Researcher: The target is the Gene product 88 domain-containing protein from Candidatus Portnoybacteria.

Target sequence: MYYLTKGNREMDPEVYLFNLPIILTCRPTLWREKNCYGKKGNYRRFKGSIERALNKRYELSLSDEFVEIITNEIFRRKISLVRVHVTGDFYSEEYVRKWIQIAANCPQTRFRTTTKRRDLKDTILELHSLSNLILGKAWILRGLSRRWDSR

Starting minibinder: DRERDREIADLQVQGLSETRNEAESEDKSDAEIKEAYRKLLNEYERELRKHPGDFSEEFQRAFREVKKAAMSEVDVDSADRTIRKIYRRFN

Predicted complex (target, then binder):
């Protein structure tokens, strides 16, 4: 199974996305309520294989094979730009460290990400220190919905 | 309404991308990927027809163009380019 999907909102036609399920990986209070209530009917209508694929990504991210599998996919598909999370978030320091390793394994690949996890600050700062990764805030990143970034 | 159309377009692009990912990971041909697209777009069409007032006329026209592109383009890469261009109208 491939775990990176080509995006639609980016002007760069080569961008690939790694997404996670919102319910499992975002803080469950304010974010989940805002996104679930407003979009539940349409999401249910069209989520088919999307939900299964997101759950498989989450399960892979928990495994010891995550870094190797994503690294190999990036090389095999010759992916030059990865956006980590349009949906979902960094849910643990261990998961952030896996992305640090992936970015280190792929120095010719550019990575872009964002997070609301200020509580993972030290590990997120390490991620941000990589020369091939840009950590942005949601209102700075093009292609993200502006509705959840009112600041 | 405009926001709703954009959200649905994003979901449908994601669904097509997942369908292609699954098929490619199983080494399926372009013809097999296009058939998988056809099946998924038929499912989406059934959902649109259940609640036609929930979707703009602009979106419904765009969706018909997407179905045509999925079936008529020469290969999967060409279909994807056309489909994404159509859906980007709603960004």
């Amino acid at each position: 199974m491939y775990y990176l999907t080509k995006g639609n909102r980016e002007m760069d036609p080569e961008v690939y996305l790694f997404n996670l399920p919102i319910i499992l990986t975002c803080r469950p209070t304010l974010w989940r309520e805002k996104n679930c209530y407003g979009k539940k009917g349409n999401y249910r209508r069209f989520k088919g294989s999307i939900e299964r694929a997101l759950n498989k990504r989450y399960e892979l991210s928990l495994s010891d094979e995550f870094v190797e599998i994503i690294t190999n996919e990036i090389f095999r598909r010759k992916i030059s730009l990865v956006r980590v999370h349009v949906t979902g978030d960094f849910y643990s320091e261990e998961y952030v460290r896996k992305w640090i390793q992936i970015a280190a394994n792929c120095p010719q690949t550019r990575f872009r990400t964002t997070t609301k996890r200020r509580d993972l600050k030290d590990t997120i700062l390490e991620l941000h220190s990589l020369s091939n990764l840009i950590l942005g805030k949601a209102w700075i990143l093009r292609g993200l919905s502006r509705r959840w970034d009112s600041r | 309404d405009r926001e709703r159309d954009r959200e649905i377009a994003d979901l449908q692009v994601q669904g097509l991308s997942e369908t292609r990912n699954e098929a490619e990971s199983e080494d399926k041909s372009d013809a097999e990927i296009k058939e998988a697209y056809r099946k998924l777009l038929n499912e989406y069409e059934r959902e649109l027809r259940k609640h036609p007032g929930d979707f703009s006329e602009e979106f419904q026209r765009a969706f018909r163009e997407v179905k045509k592109a999925a079936m008529s383009e020469v290969d999967v890469d060409s279909a994807d380019r056309t489909i994404r261009k159509i859906y980007r109208r709603f960004n």

Every structure and binding outcome here is computed, not measured.

Would the R6Y design be predicted to bind better or worse than the start?

Modeller: About the same. The binder's Arg6, in helix 1, sits near the target's Arg147. Tyrosine removes that pairing of like charges but finds no steady partner. The start remains our template, the design that edits build on.

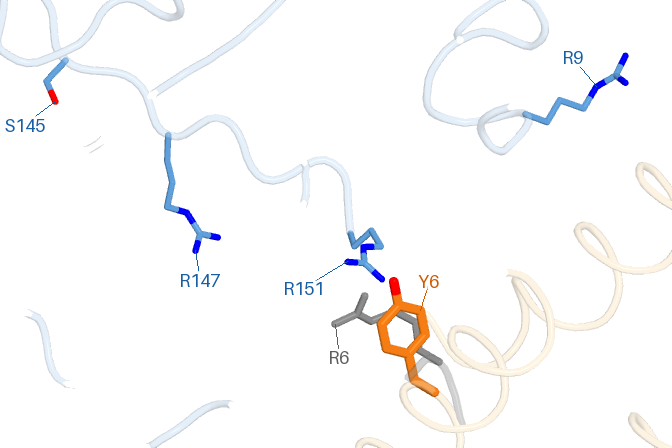
R6Y amid the target's Arg9, Ser145, Arg147 and Arg151, with the old side chain gray, the new one orange and target residues blue. Dashes in these pictures mark polar contacts in a single prediction; the discussion ignores those that don't recur across predictions.

Researcher: How do I8V and R84N together change predicted affinity?

Modeller: They probably raise it. In helix 1, the smaller Val8 keeps isoleucine's contact with the target's Phe46 and adds its Asn42. In helix 4, Arg84 hydrogen-bonds to the target's Lys6 backbone, whereas Asn84 lies against its Arg9. Shedding positive charge beside these basic residues may help, though neither edit is isolated. This becomes the template.

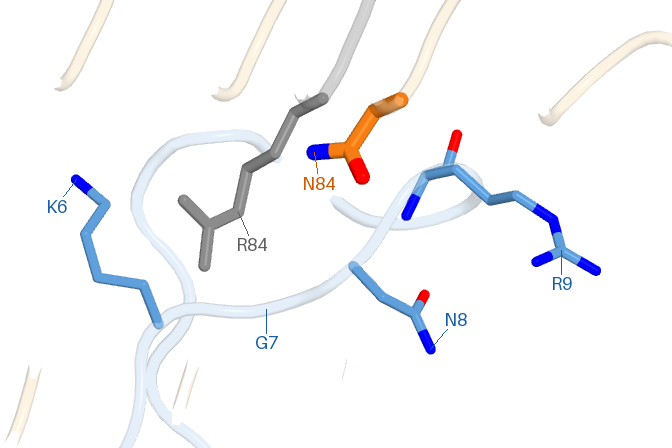
R84N beside the target's Lys6, Gly7, Asn8 and Arg9.

Researcher: Is modelled binding stronger or weaker with R6A and E7D?

Modeller: Weaker. Arg6 only grazes the target, and alanine has no steady contact. Glu7, also in helix 1, touches the target's Tyr37 and hydrogen-bonds to its Asn42; the shorter aspartate forms a salt bridge with its Lys39 instead. Since position 6 tolerates tyrosine, lost reach at 7 is the likelier cause.

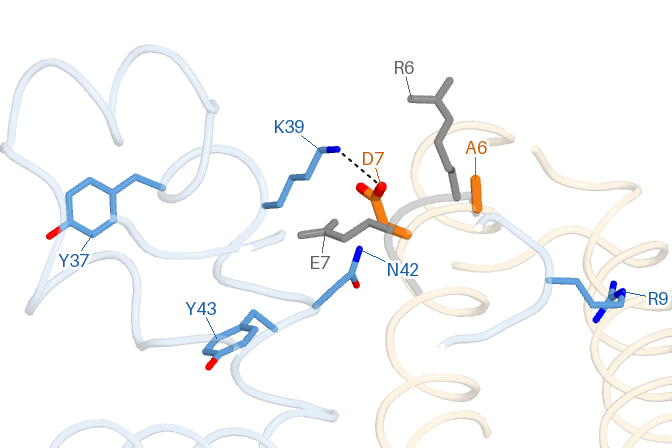
E7D and R6A with the target's Arg9, Tyr37, Lys39, Asn42 and Tyr43.

Researcher: Would R4N with K68R compromise the binder's hold?

Modeller: Unlikely; the predicted hold tightens. Arg4, in helix 1, merely brushes the target's Asn42, while asparagine hydrogen-bonds to it. The binder's Glu7 also gains a bond to the target's Lys39 backbone. Position 68, in helix 3, has no steady contact either way, so Asn4 is the plausible contributor, but both edits enter the template.

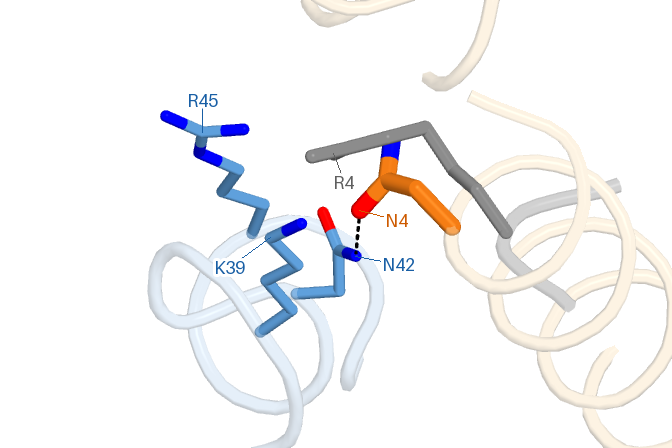
R4N near the target's Lys39, Asn42 and Arg45.

Researcher: How would you describe the impact of E7I and E43K?

Modeller: Negative, the predictions suggest. Glu7 rests on the target's Gly38 and hydrogen-bonds to its Lys39 and Asn42. Isoleucine has no polar group for those bonds and loses contact. Position 43, in helix 2, stays off the interface, although its charge reversal could matter beside a basic surface.

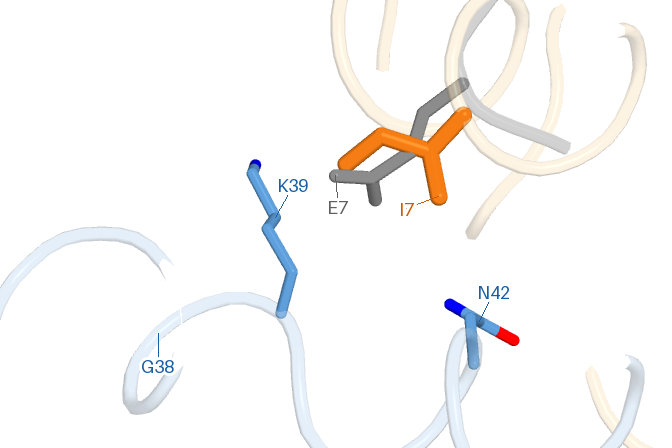
E7I by the target's Gly38, Lys39 and Asn42.

Researcher: Tell me whether a design with E18M and E47I gains or loses affinity.

Modeller: It is predicted to lose a great deal. In the template, helix 1's Glu18 hydrogen-bonds to the target's Thr5 and forms a salt bridge with its Arg57. Helix 2's Glu47 lies against the target's Arg45 and Phe46. Removing two acids near arginines may be the problem, but the design has no reliable placement from which to read new contacts.

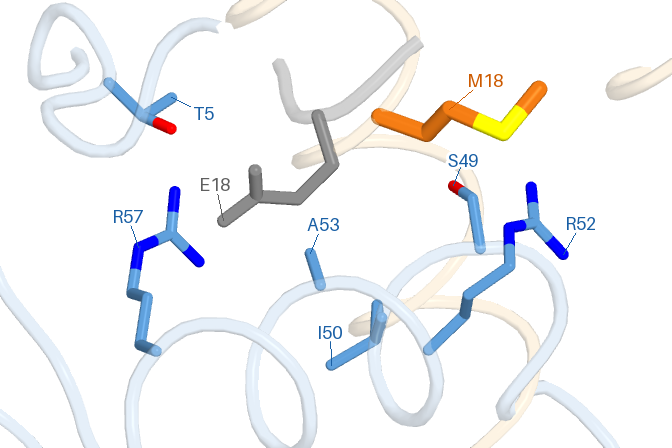
E18M, overlaid on the template's pose, with the target's Thr5, Ser49, Ala53 and Arg57.

Researcher: Would E47D with R88F bind better or worse than the template?

Modeller: Far worse, as modelled. Aspartate keeps Glu47's charge but scarcely reaches the target's Arg45 and Phe46, so length may matter. In helix 4, Arg88 has no steady partner and phenylalanine only skims the target's Glu10. Helix 1 also loses hydrogen bonds to the target's Thr5 and Ser49. Either edit could be responsible.

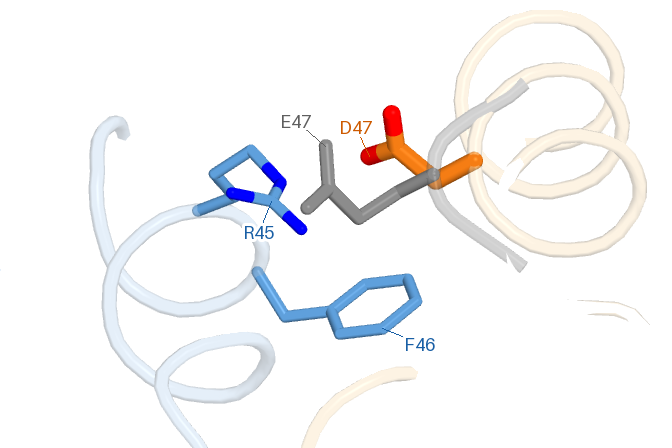
E47D beside the target's Arg45 and Phe46.

Researcher: How does E7P change affinity?

Modeller: It probably lowers it sharply, and no convincing bound arrangement is predicted. Proline cannot make Glu7's side-chain hydrogen bonds and, lacking a backbone NH, may also distort helix 1.

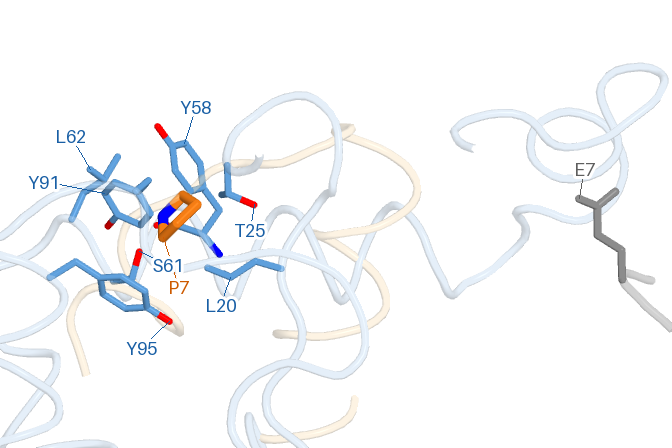
E7P, overlaid on the template's pose, with target residues including Leu20, Thr25, Tyr58 and Tyr91.

Researcher: Stronger or weaker with E18H?

Modeller: Weaker, by prediction. Histidine touches the target's Ala53 and Arg57 but makes neither Glu18's salt bridge nor its bond to Thr5. The binder's Asn21 also loses bonds to the target's Leu4 and Thr5. This lone edit suggests that an acid suits position 18.

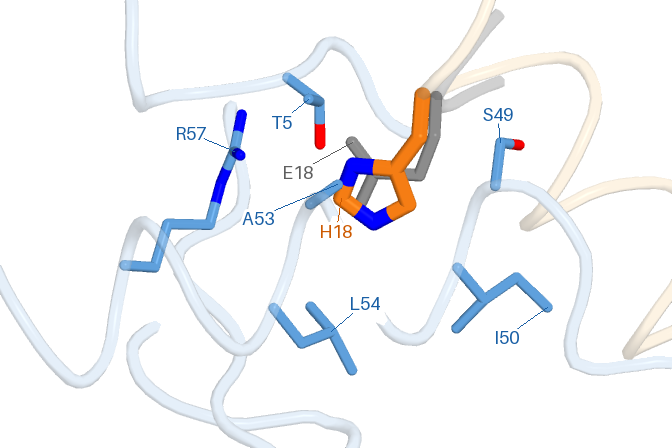
E18H among the target's Thr5, Ser49, Ala53 and Arg57.

Researcher: Would F55M and N84H compromise the hold?

Modeller: Yes, the predicted hold loosens. Phe55, in a binder loop, sits against the target's Phe46, and methionine loses that contact. His84 touches the target's Asn8, as Asn84 does in this template. The lost aromatic packing is the more apparent explanation, though it isn't tested alone.

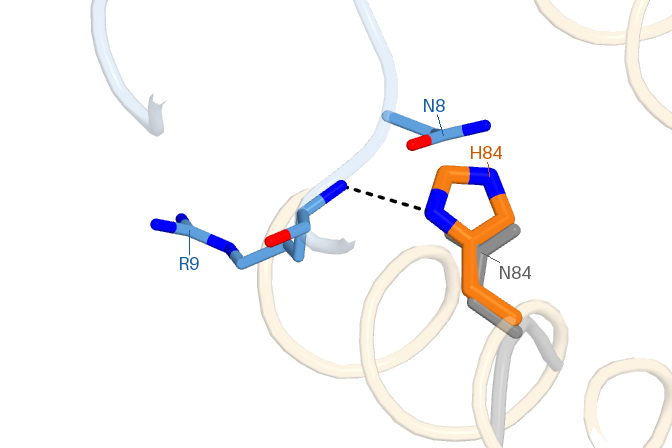
N84H next to the target's Asn8 and Arg9.

Researcher: What is the impact of V8I and N84R?

Modeller: Most likely negative for predicted binding. Both restore starting residues. Ile8 touches the target's Asn42 and Phe46 just as valine does, while Arg84 trades the target's Asn8 for a bond to its Gly7 backbone. Helix 1 loses bonds to the target's Thr5, Asn8 and Ser49. The smaller pair may let it seat better.

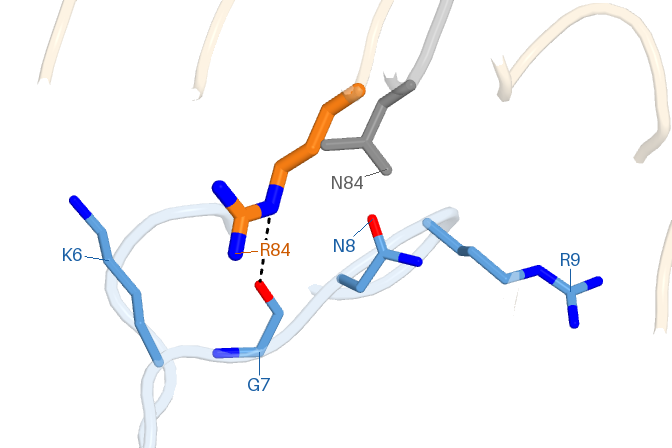
N84R with the target's Lys6, Gly7, Asn8 and Arg9.

Researcher: Does a design with E18L and S25H gain or lose affinity?

Modeller: The predicted loss is large. Leu18 nestles against the target's Ile50, Ala53 and Leu54 but gives up its Thr5 and Arg57. Further along helix 1, Ser25 touches the target's Met1 and Tyr2, whereas histidine keeps only Met1. Hydrophobic packing seems not to replace Glu18's polar bonds, though His25 may share the blame.

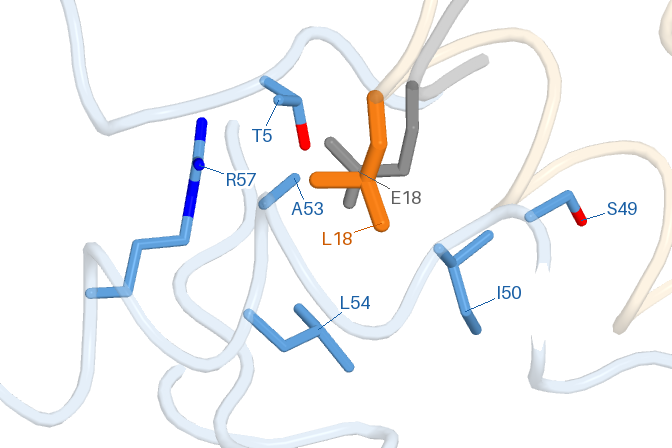
E18L among the target's Thr5, Ile50, Ala53, Leu54 and Arg57.

Researcher: Would R81E bind better or worse?

Modeller: Neither; it is predicted to be about the same. Position 81, in helix 4, has no steady target contact with either charge, so adding an acid isn't enough in itself. The template stays.

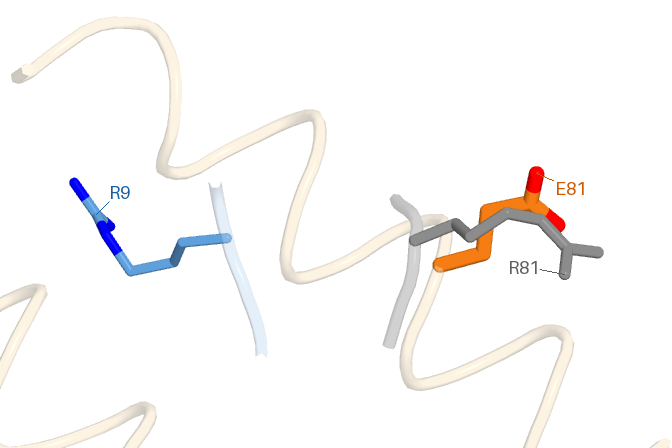
R81E and the target's Arg9.

Researcher: How do N4F and R6L change affinity?

Modeller: They are expected to lower it greatly. Phe4 touches the target's Asn42 but cannot make asparagine's hydrogen bond, and the binder's Glu7 loses the target's Gly38 and Lys39. Leu6, like Arg6 here, has no steady partner. That points toward position 4, where a bulky ring may unsettle the polar cluster.

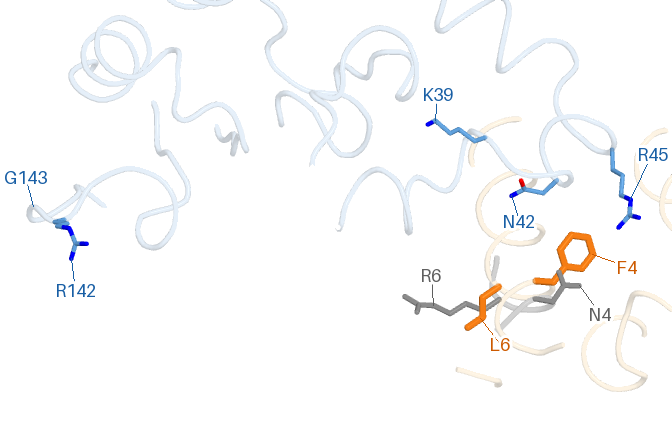
N4F and R6L with the target's Lys39, Asn42, Arg45, Arg142 and Gly143.

Researcher: Stronger or weaker with N21L and E47Y?

Modeller: Much weaker in the prediction. Helix 1's Asn21 hydrogen-bonds to the target's Thr5 and Arg77 and to its backbone at Tyr2 and Leu4, which leucine's side chain cannot do. Tyrosine replaces the acid beside the target's Arg45 with a bulky ring. With no dependable pose, the new contacts and each edit's share are unknown.

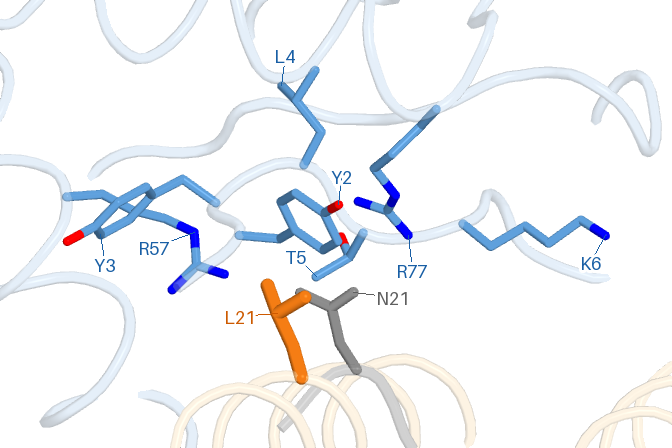
N21L, overlaid on the template's pose, with the target's Tyr2, Leu4, Thr5 and Arg77.

Researcher: Would V13S compromise the hold?

Modeller: Unlikely; the modelled hold tightens. Val13, in helix 1, leans on the target's Asn8. Ser13 makes a backbone hydrogen bond with that residue and touches the target's Arg9. The binder's Ser17, Tyr87 and Arg88 gain bonds to the same loop, although Glu7 and Glu18 each lose one elsewhere. A smaller side chain may let that loop settle closer. This becomes the template.

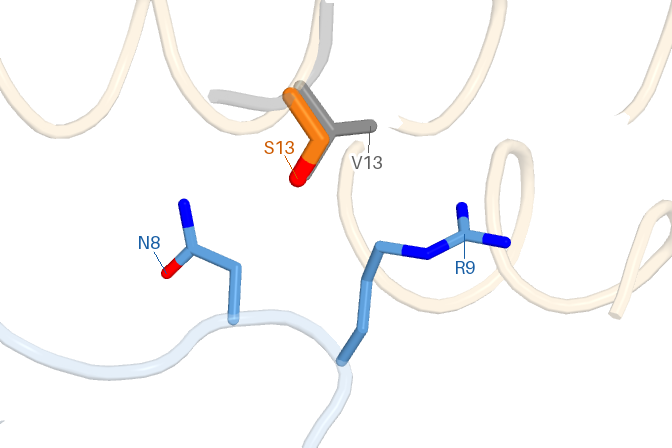
V13S beside the target's Asn8 and Arg9.

Researcher: Which design is best overall?

Modeller: That one, carrying R4N, I8V, V13S, K68R and R84N. It is predicted to bind far better than the start, with a confidently modelled interface.

Final sequence: DRENDREVADLQSQGLSETRNEAESEDKSDAEIKEAYRKLLNEYERELRKHPGDFSEEFQRAFREVKRAAMSEVDVDSADRTINKIYRRFN

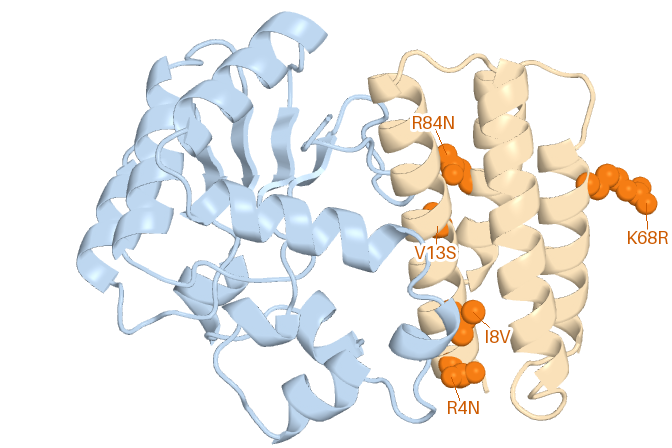
The final complex, with the target pale blue, the binder pale orange and side chains that differ from the start as orange spheres.

Researcher: What does this target want from a binder?

Modeller: The predictions favor a polar helix 1. The binder's Asn4 and Glu7 bond to the target's Asn42, Glu18 pairs with its Arg57, and Asn21 bonds to its N-terminal backbone and Arg77. Compact, uncharged Ser13 and Asn84 suit the target's loop at Asn8 and Arg9.

The target's Phe46 is the hydrophobic anchor, surrounded by the binder's Val8, Tyr44, Leu48 and Phe55, with the long acid Glu47 spanning it and neighboring Arg45.

The predictions argue against proline at binder position 7, shorter acids at 7 or 47, losing the ring at 55, and hydrophobic replacements at 4, 7, 18, 21 or 47. Much of that rests on paired edits; the clearest single-edit evidence concerns positions 7, 13 and 18.